# Mutations in a minibinder against a bacterial WYL domain-containing protein

The target was a bacterial WYL domain-containing protein, possibly represented by a single domain. Its site consisted mostly of strands and loops, where aromatic and aliphatic side chains lay among arginines and acidic residues.

Target sequence: MSFNEARQYVGMECTVAWRDRRGDVQERKLFISDVSFVPLYGICLITDYMEIRLDRVVSIRTADEMAQPTAA

Starting 73-residue minibinder: PSREELLEELVRRGLRYAEENGVELMPRRMLRLPRSIFDQVARRHGVDPDEDEELQYEFNAAMKEIAKARAAQ

Predicted structure:
Amino acid sequence: MSFNEARQYVGMECTVAWRDRRGDVQERKLFISDVSFVPLYGICLITDYMEIRLDRVVSIRTADEMAQPTAA
Amino acid sequence: PSREELLEELVRRGLRYAEENGVELMPRRMLRLPRSIFDQVARRHGVDPDEDEELQYEFNAAMKEIAKARAAQ
């Protein structure tokens, strides 16, 4: 996910899906407070619980998008 | 190597860091404990923090609860 795309979610509570180091997809509801550089890890989503490497992010879905995605 | 002991040490380091740097604990904001410190403590307890991402979540959840308790005083 690009920096500019991720910045659109700053200030929002989102469901974030990301790949961990083992390649398994993890998913959590997180408040995104910033997108910034973390030494040794690169650009990350900064959330209320964890820092997630932006290059590992699969998707970010807002509460509004979560309400509708089950149509698939 | 107890998960509980690891979390207790991380919380102590987080509280010490906040005190030393004049950082007020806020329930809505993650304490930005330097990642190198977090990783060092985890590795001392036999945990690879890049493979165990749950640890950071647990640490910040514990810090958030402490911040909430202090705000309620």

All structures and binding effects described here were computed predictions, not measurements. Each mutant was built from the reference, the best design at that point, and compared with it.

## Glycine in place of Asp48

Binder loop residue Asp48 formed a salt bridge with target Arg21. The glycine mutant was predicted to be a far weaker binder. It could not be placed reliably on the target, perhaps because glycine removed the charge and loosened the loop.

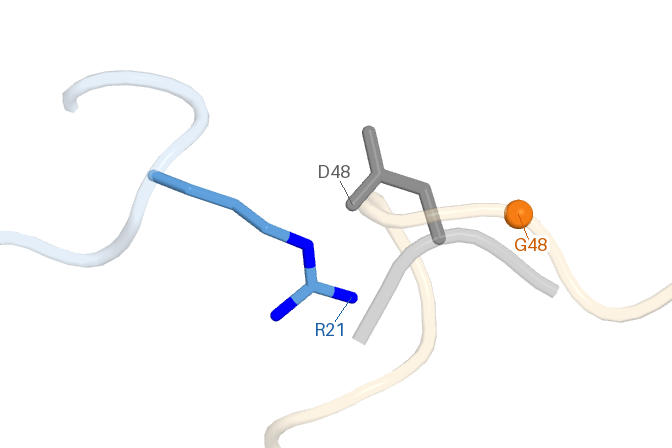
Glycine in place of Asp48 near target Arg21, with the old side chain gray, the new residue orange and target residues blue. Each close-up shows one of several predicted models, with close polar atoms joined by dashes; the discussion ignores those that don't recur across predictions.

## Methionine in place of Gln56

Gln56, in binder helix 3, rested against target Met50 and hydrogen-bonded to the backbone of target Glu51. The methionine mutant was expected to bind about as well as the reference and was not kept. Methionine lay against both target residues, so added packing may have offset the lost bond.

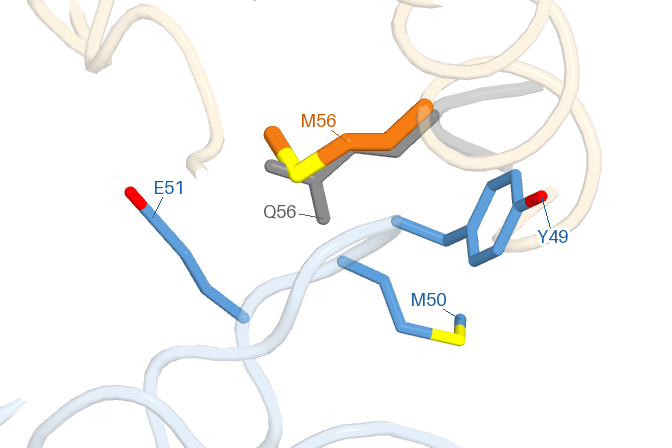
Methionine in place of Gln56, with target Tyr49, Met50 and Glu51.

## Glutamate in place of both Gln56 and Ala61

Two helix 3 residues became glutamate: Gln56, beside target Met50 and Glu51, and Ala61, against target Tyr49. Predicted binding was severely impaired, and no dependable complex emerged. Repulsion from the target's acidic residues or crowding at Tyr49 could have contributed.

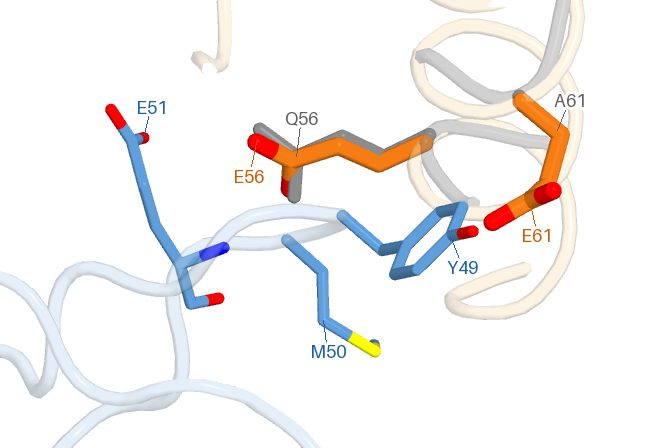
Glutamate in place of Gln56 and Ala61, overlaid on the reference pose beside target Tyr49, Met50 and Glu51.

## Glutamate in place of Asp39 and leucine in place of Ala61

Asp39, in binder helix 2, hydrogen-bonded to target Tyr41, while Ala61 touched target Tyr49. With glutamate and leucine there, modelled engagement faded sharply. The binder's position became uncertain, possibly because one or both sites lacked room for a longer side chain.

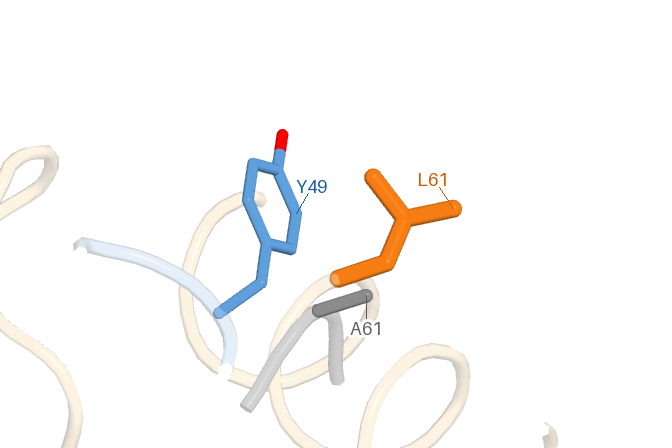
Leucine in place of Ala61, with target Tyr49.

## Glutamate in place of Gln56 and phenylalanine in place of Tyr57

Binder Tyr57 lay against target Arg28 and Tyr49, next to the contact of Gln56 with target Met50 and Glu51. The double mutant was computed to be the weaker binder, with no well-defined docking. A negative charge near target Glu51 was a plausible cause, although neither mutation was tested alone.

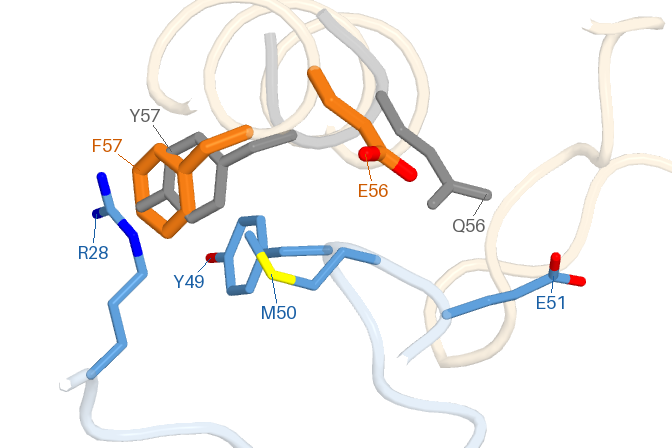
Glutamate in place of Gln56 and phenylalanine in place of Tyr57, with target Arg28, Tyr49, Met50 and Glu51.

## Asparagine in place of Gln56 and arginine in place of Tyr57

The same pair received a shorter amide facing target Met50 and a positive charge facing target Arg28. This mutant was expected to bind far less avidly. Its placement was unreliable, leaving lost reach, lost aromatic packing and repulsion as possible explanations.

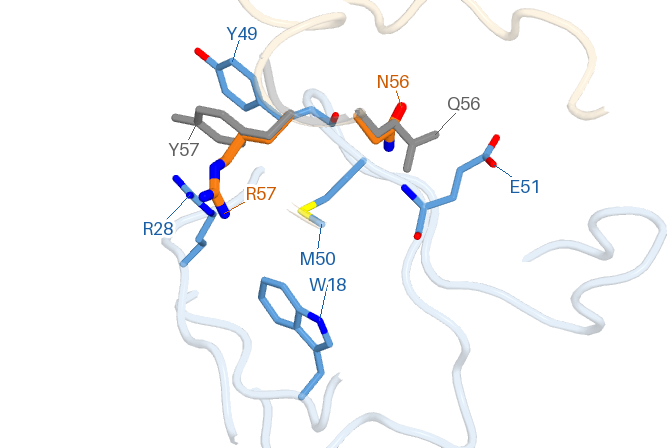
Asparagine in place of Gln56 and arginine in place of Tyr57, overlaid on the reference pose near target Arg28, Tyr49 and Met50.

## Aspartate in place of Arg35 and arginine in place of Asp39

In binder helix 2, Arg35 touched target Val38 and Tyr41 and formed a salt bridge with target Glu51, while Asp39 hydrogen-bonded to Tyr41. Reversing both charges greatly impaired predicted binding. No convincing arrangement was found, and aspartate may have repelled the glutamate that arginine had attracted.

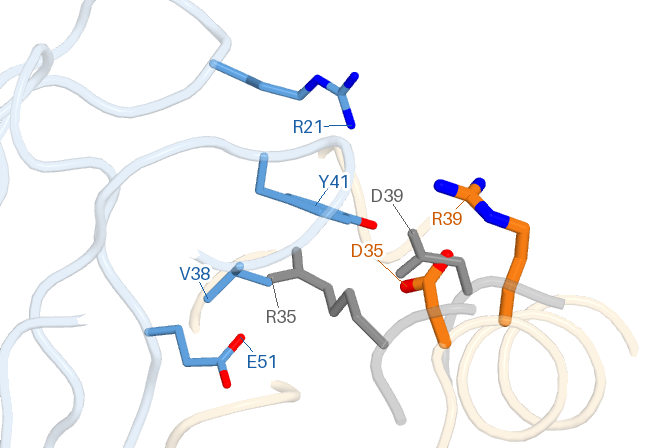
Aspartate in place of Arg35 and arginine in place of Asp39, with target Arg21, Val38, Tyr41 and Glu51.

## Proline in place of Met30 and phenylalanine in place of Tyr57

Binder loop residue Met30 lay across target Asp48, Met50 and Glu51, and Tyr57 met target Arg28 and Tyr49. Modelled engagement faded in the double mutant. Proline reached only target Thr47 and Asp48, while phenylalanine kept tyrosine's partners and added Met50.

Elsewhere, hydrogen bonds formed to target Arg21 and Tyr49, but binder Asp50 lost its salt bridge to target Arg56 and binder Glu53 its bond to target Trp18. The rigid proline may have shifted the interface.

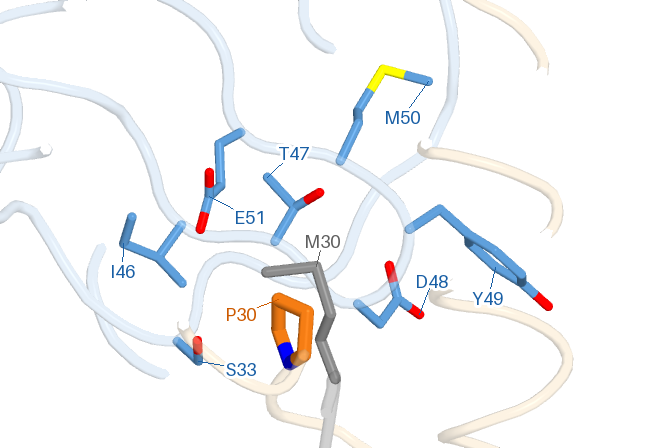
Proline in place of Met30, with target Thr47, Asp48, Met50 and Glu51.

## Methionine in place of Leu33 and phenylalanine in place of Tyr57

Binder loop residue Leu33 had no persistent target contact, whereas Tyr57 touched target Arg28 and Tyr49. This mutant was predicted to be the stronger binder and became the reference. Met33 also lacked a lasting partner, Phe57 retained both contacts, and binder Asp39 gained packing against target Tyr41. The tyrosine hydroxyl appeared dispensable, but the contacts did not establish which mutation helped.

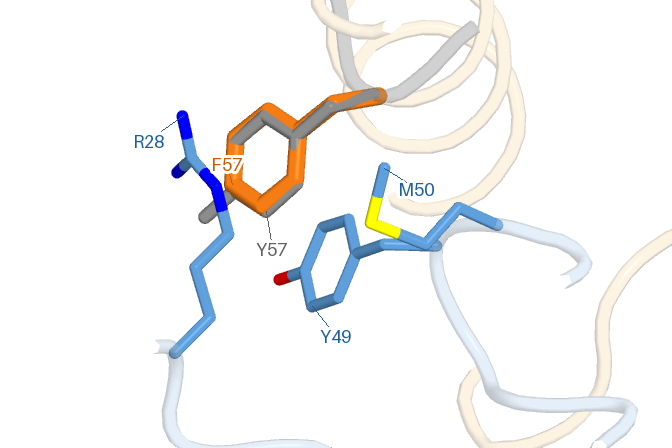
Phenylalanine in place of Tyr57, with target Arg28, Tyr49 and Met50.

## Lysine in place of Glu51

The binder's own Glu51, in a loop, rested against target Arg21. The lysine mutant was expected to bind less avidly than the new reference. Lysine kept that contact but brought two positive charges together, which probably explained the loss.

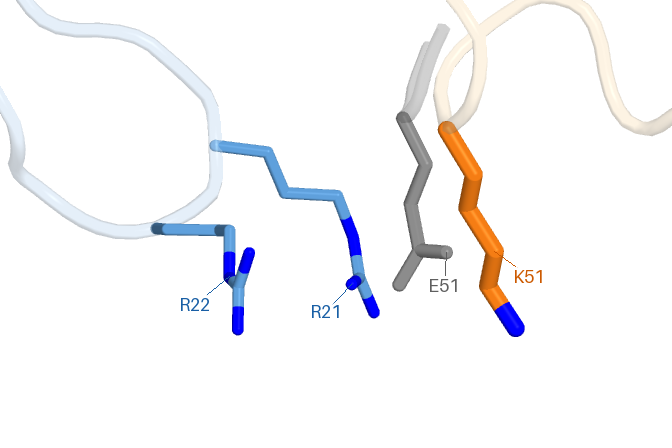
Lysine in place of binder Glu51, with target Arg21 and Arg22.

## Valine in place of Gln56

Binder Gln56 still contacted target Met50 and the backbone of target Glu51. With valine, computed binding was severely impaired and the complex was poorly defined. Since methionine had been tolerated, the missing hydrogen bond seemed less important than valine's short, branched shape, which also suits helices poorly.

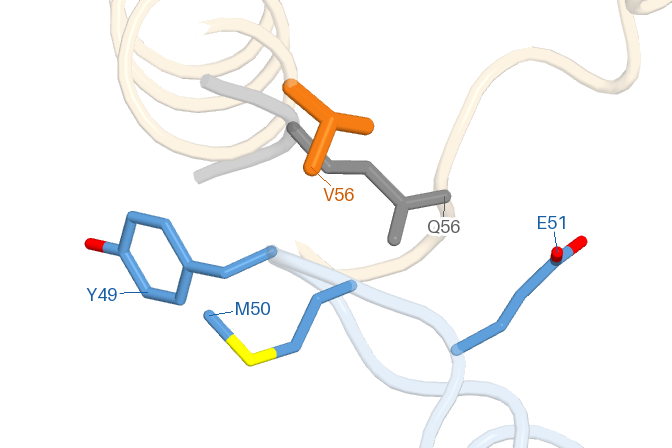
Valine in place of Gln56, with target Tyr49, Met50 and Glu51.

## Tryptophan in place of Glu53

Glu53, in binder helix 3, hydrogen-bonded to target Trp18 and paired with target Arg56, but sat near the like-charged target Asp20. With tryptophan, modelled engagement intensified, and the mutant became the reference.

The indole ring nestled against target Trp18, Gln26, Arg28 and Met50, while binder Asp50 gained a salt bridge to target Arg21 and contact with target Tyr41. Broader packing and relief of repulsion probably outweighed the lost polar bonds.

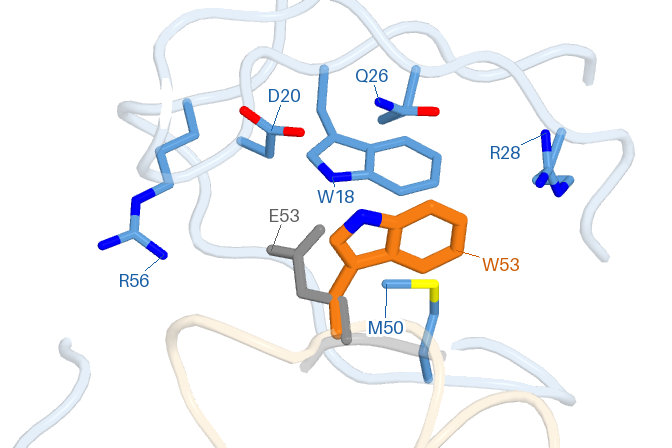
Tryptophan in place of Glu53, with target Trp18, Asp20, Gln26, Arg28, Met50 and Arg56.

## Leucine in place of Asp50

Binder loop residue Asp50 touched target Arg21 and Tyr41 and formed salt bridges with target Arg21 and Arg56. The leucine mutant was predicted to be the weaker binder. Packing persisted and binder Gln56 gained a hydrogen bond to target Glu51, but both salt bridges disappeared, suggesting that the charge mattered.

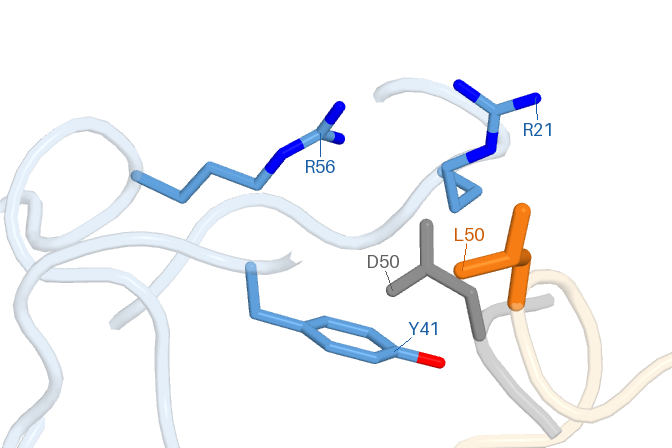
Leucine in place of Asp50, with target Arg21, Tyr41 and Arg56.

## Arginine in place of Phe57

The ring of binder Phe57 lay against target Arg28 and Tyr49. The arginine mutant was expected to bind far less avidly and had no trustworthy bound structure. As in the earlier double mutant, arginine probably sacrificed aromatic packing and repelled target Arg28.

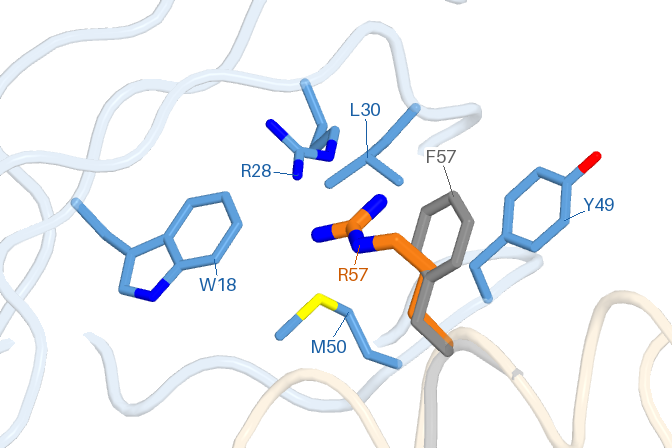
Arginine in place of Phe57, overlaid on the reference pose near target Arg28, Leu30 and Tyr49.

## Alanine in place of Arg44

Arg44, in binder helix 2, made no sustained contact with the target. Predicted binding was essentially preserved with alanine, and the reference stayed unchanged. Alanine likewise found no partner, consistent with a position outside the interface.

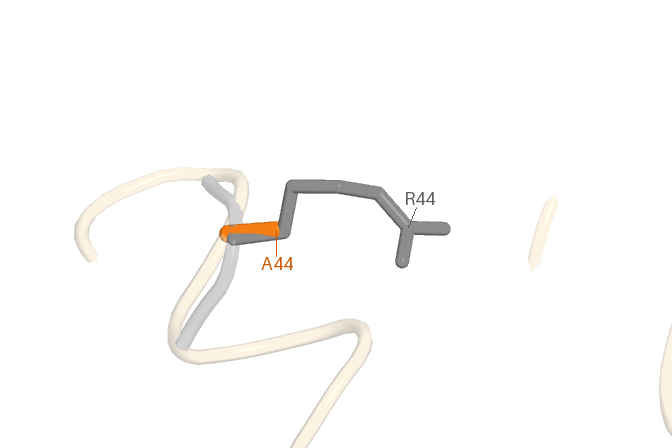
Alanine in place of Arg44, with no target residue close enough to show.

## Valine in place of Arg43

The neighbouring binder residue, Arg43, only grazed target Tyr41. With valine, modelled engagement strengthened, and the mutation was kept. Valine had no stable target contact, although binder Gln56 gained a hydrogen bond to target Glu51. Local contacts did not explain the gain, which may have been indirect.

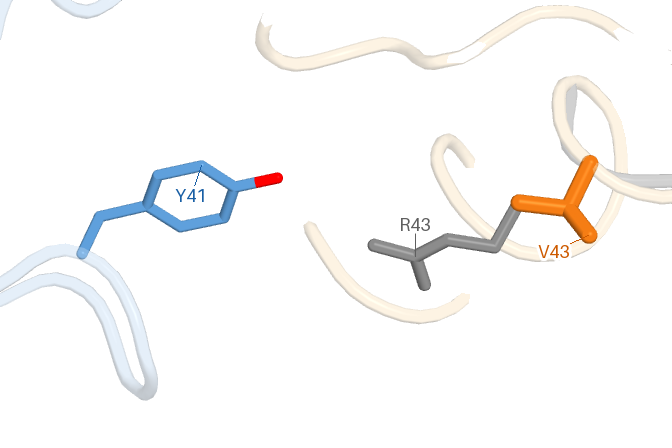
Valine in place of Arg43, with target Tyr41.

## The resulting design and the target's preferences

The best design carried methionine in place of Leu33, valine in place of Arg43, tryptophan in place of Glu53 and phenylalanine in place of Tyr57. It was predicted to bind far better than the start, through a confidently modelled interface.

Final sequence: PSREELLEELVRRGLRYAEENGVELMPRRMLRMPRSIFDQVAVRHGVDPDEDWELQFEFNAAMKEIAKARAAQ

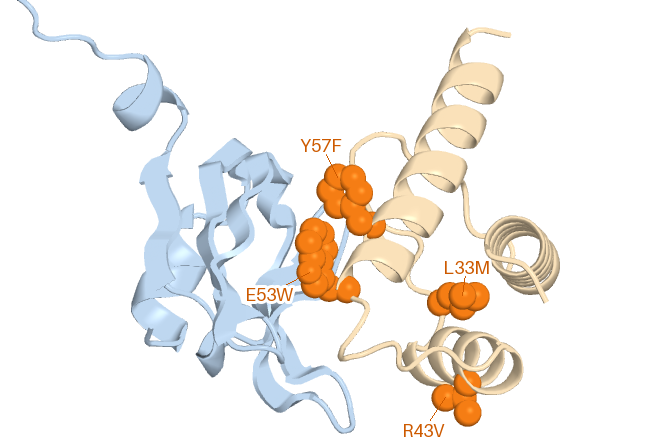
The final complex, with the target pale blue, the binder pale orange and side chains that differ from the start as orange spheres.

On binder helix 3, the predictions favored aromatic packing: tryptophan at 53 against target Trp18, Gln26, Arg28 and Met50, and an aromatic ring at 57 against target Arg28 and Tyr49. Position 56 suited a long, uncharged side chain such as glutamine or methionine. Binder Asn60, Ala61 and Lys64 completed the packing around target Tyr49.

In the preceding loop, the predictions favored acidic residues at 48, 50 and 51, facing target Arg21, Arg22 and Arg56. Binder Met30, Arg35 and Asp39 extended the interface across target Met50, Glu51 and Tyr41. Keeping these three and the small Ala61 also appeared preferable, though only double mutants tested them.

The predictions disfavored positive charge at binder positions 51 and 57, removal of the loop's acidic groups, and valine at 56. Overall, they favored a binder that paired acids with the target's arginine cluster and laid uncharged side chains over the patch around target Trp18, Tyr49 and Met50.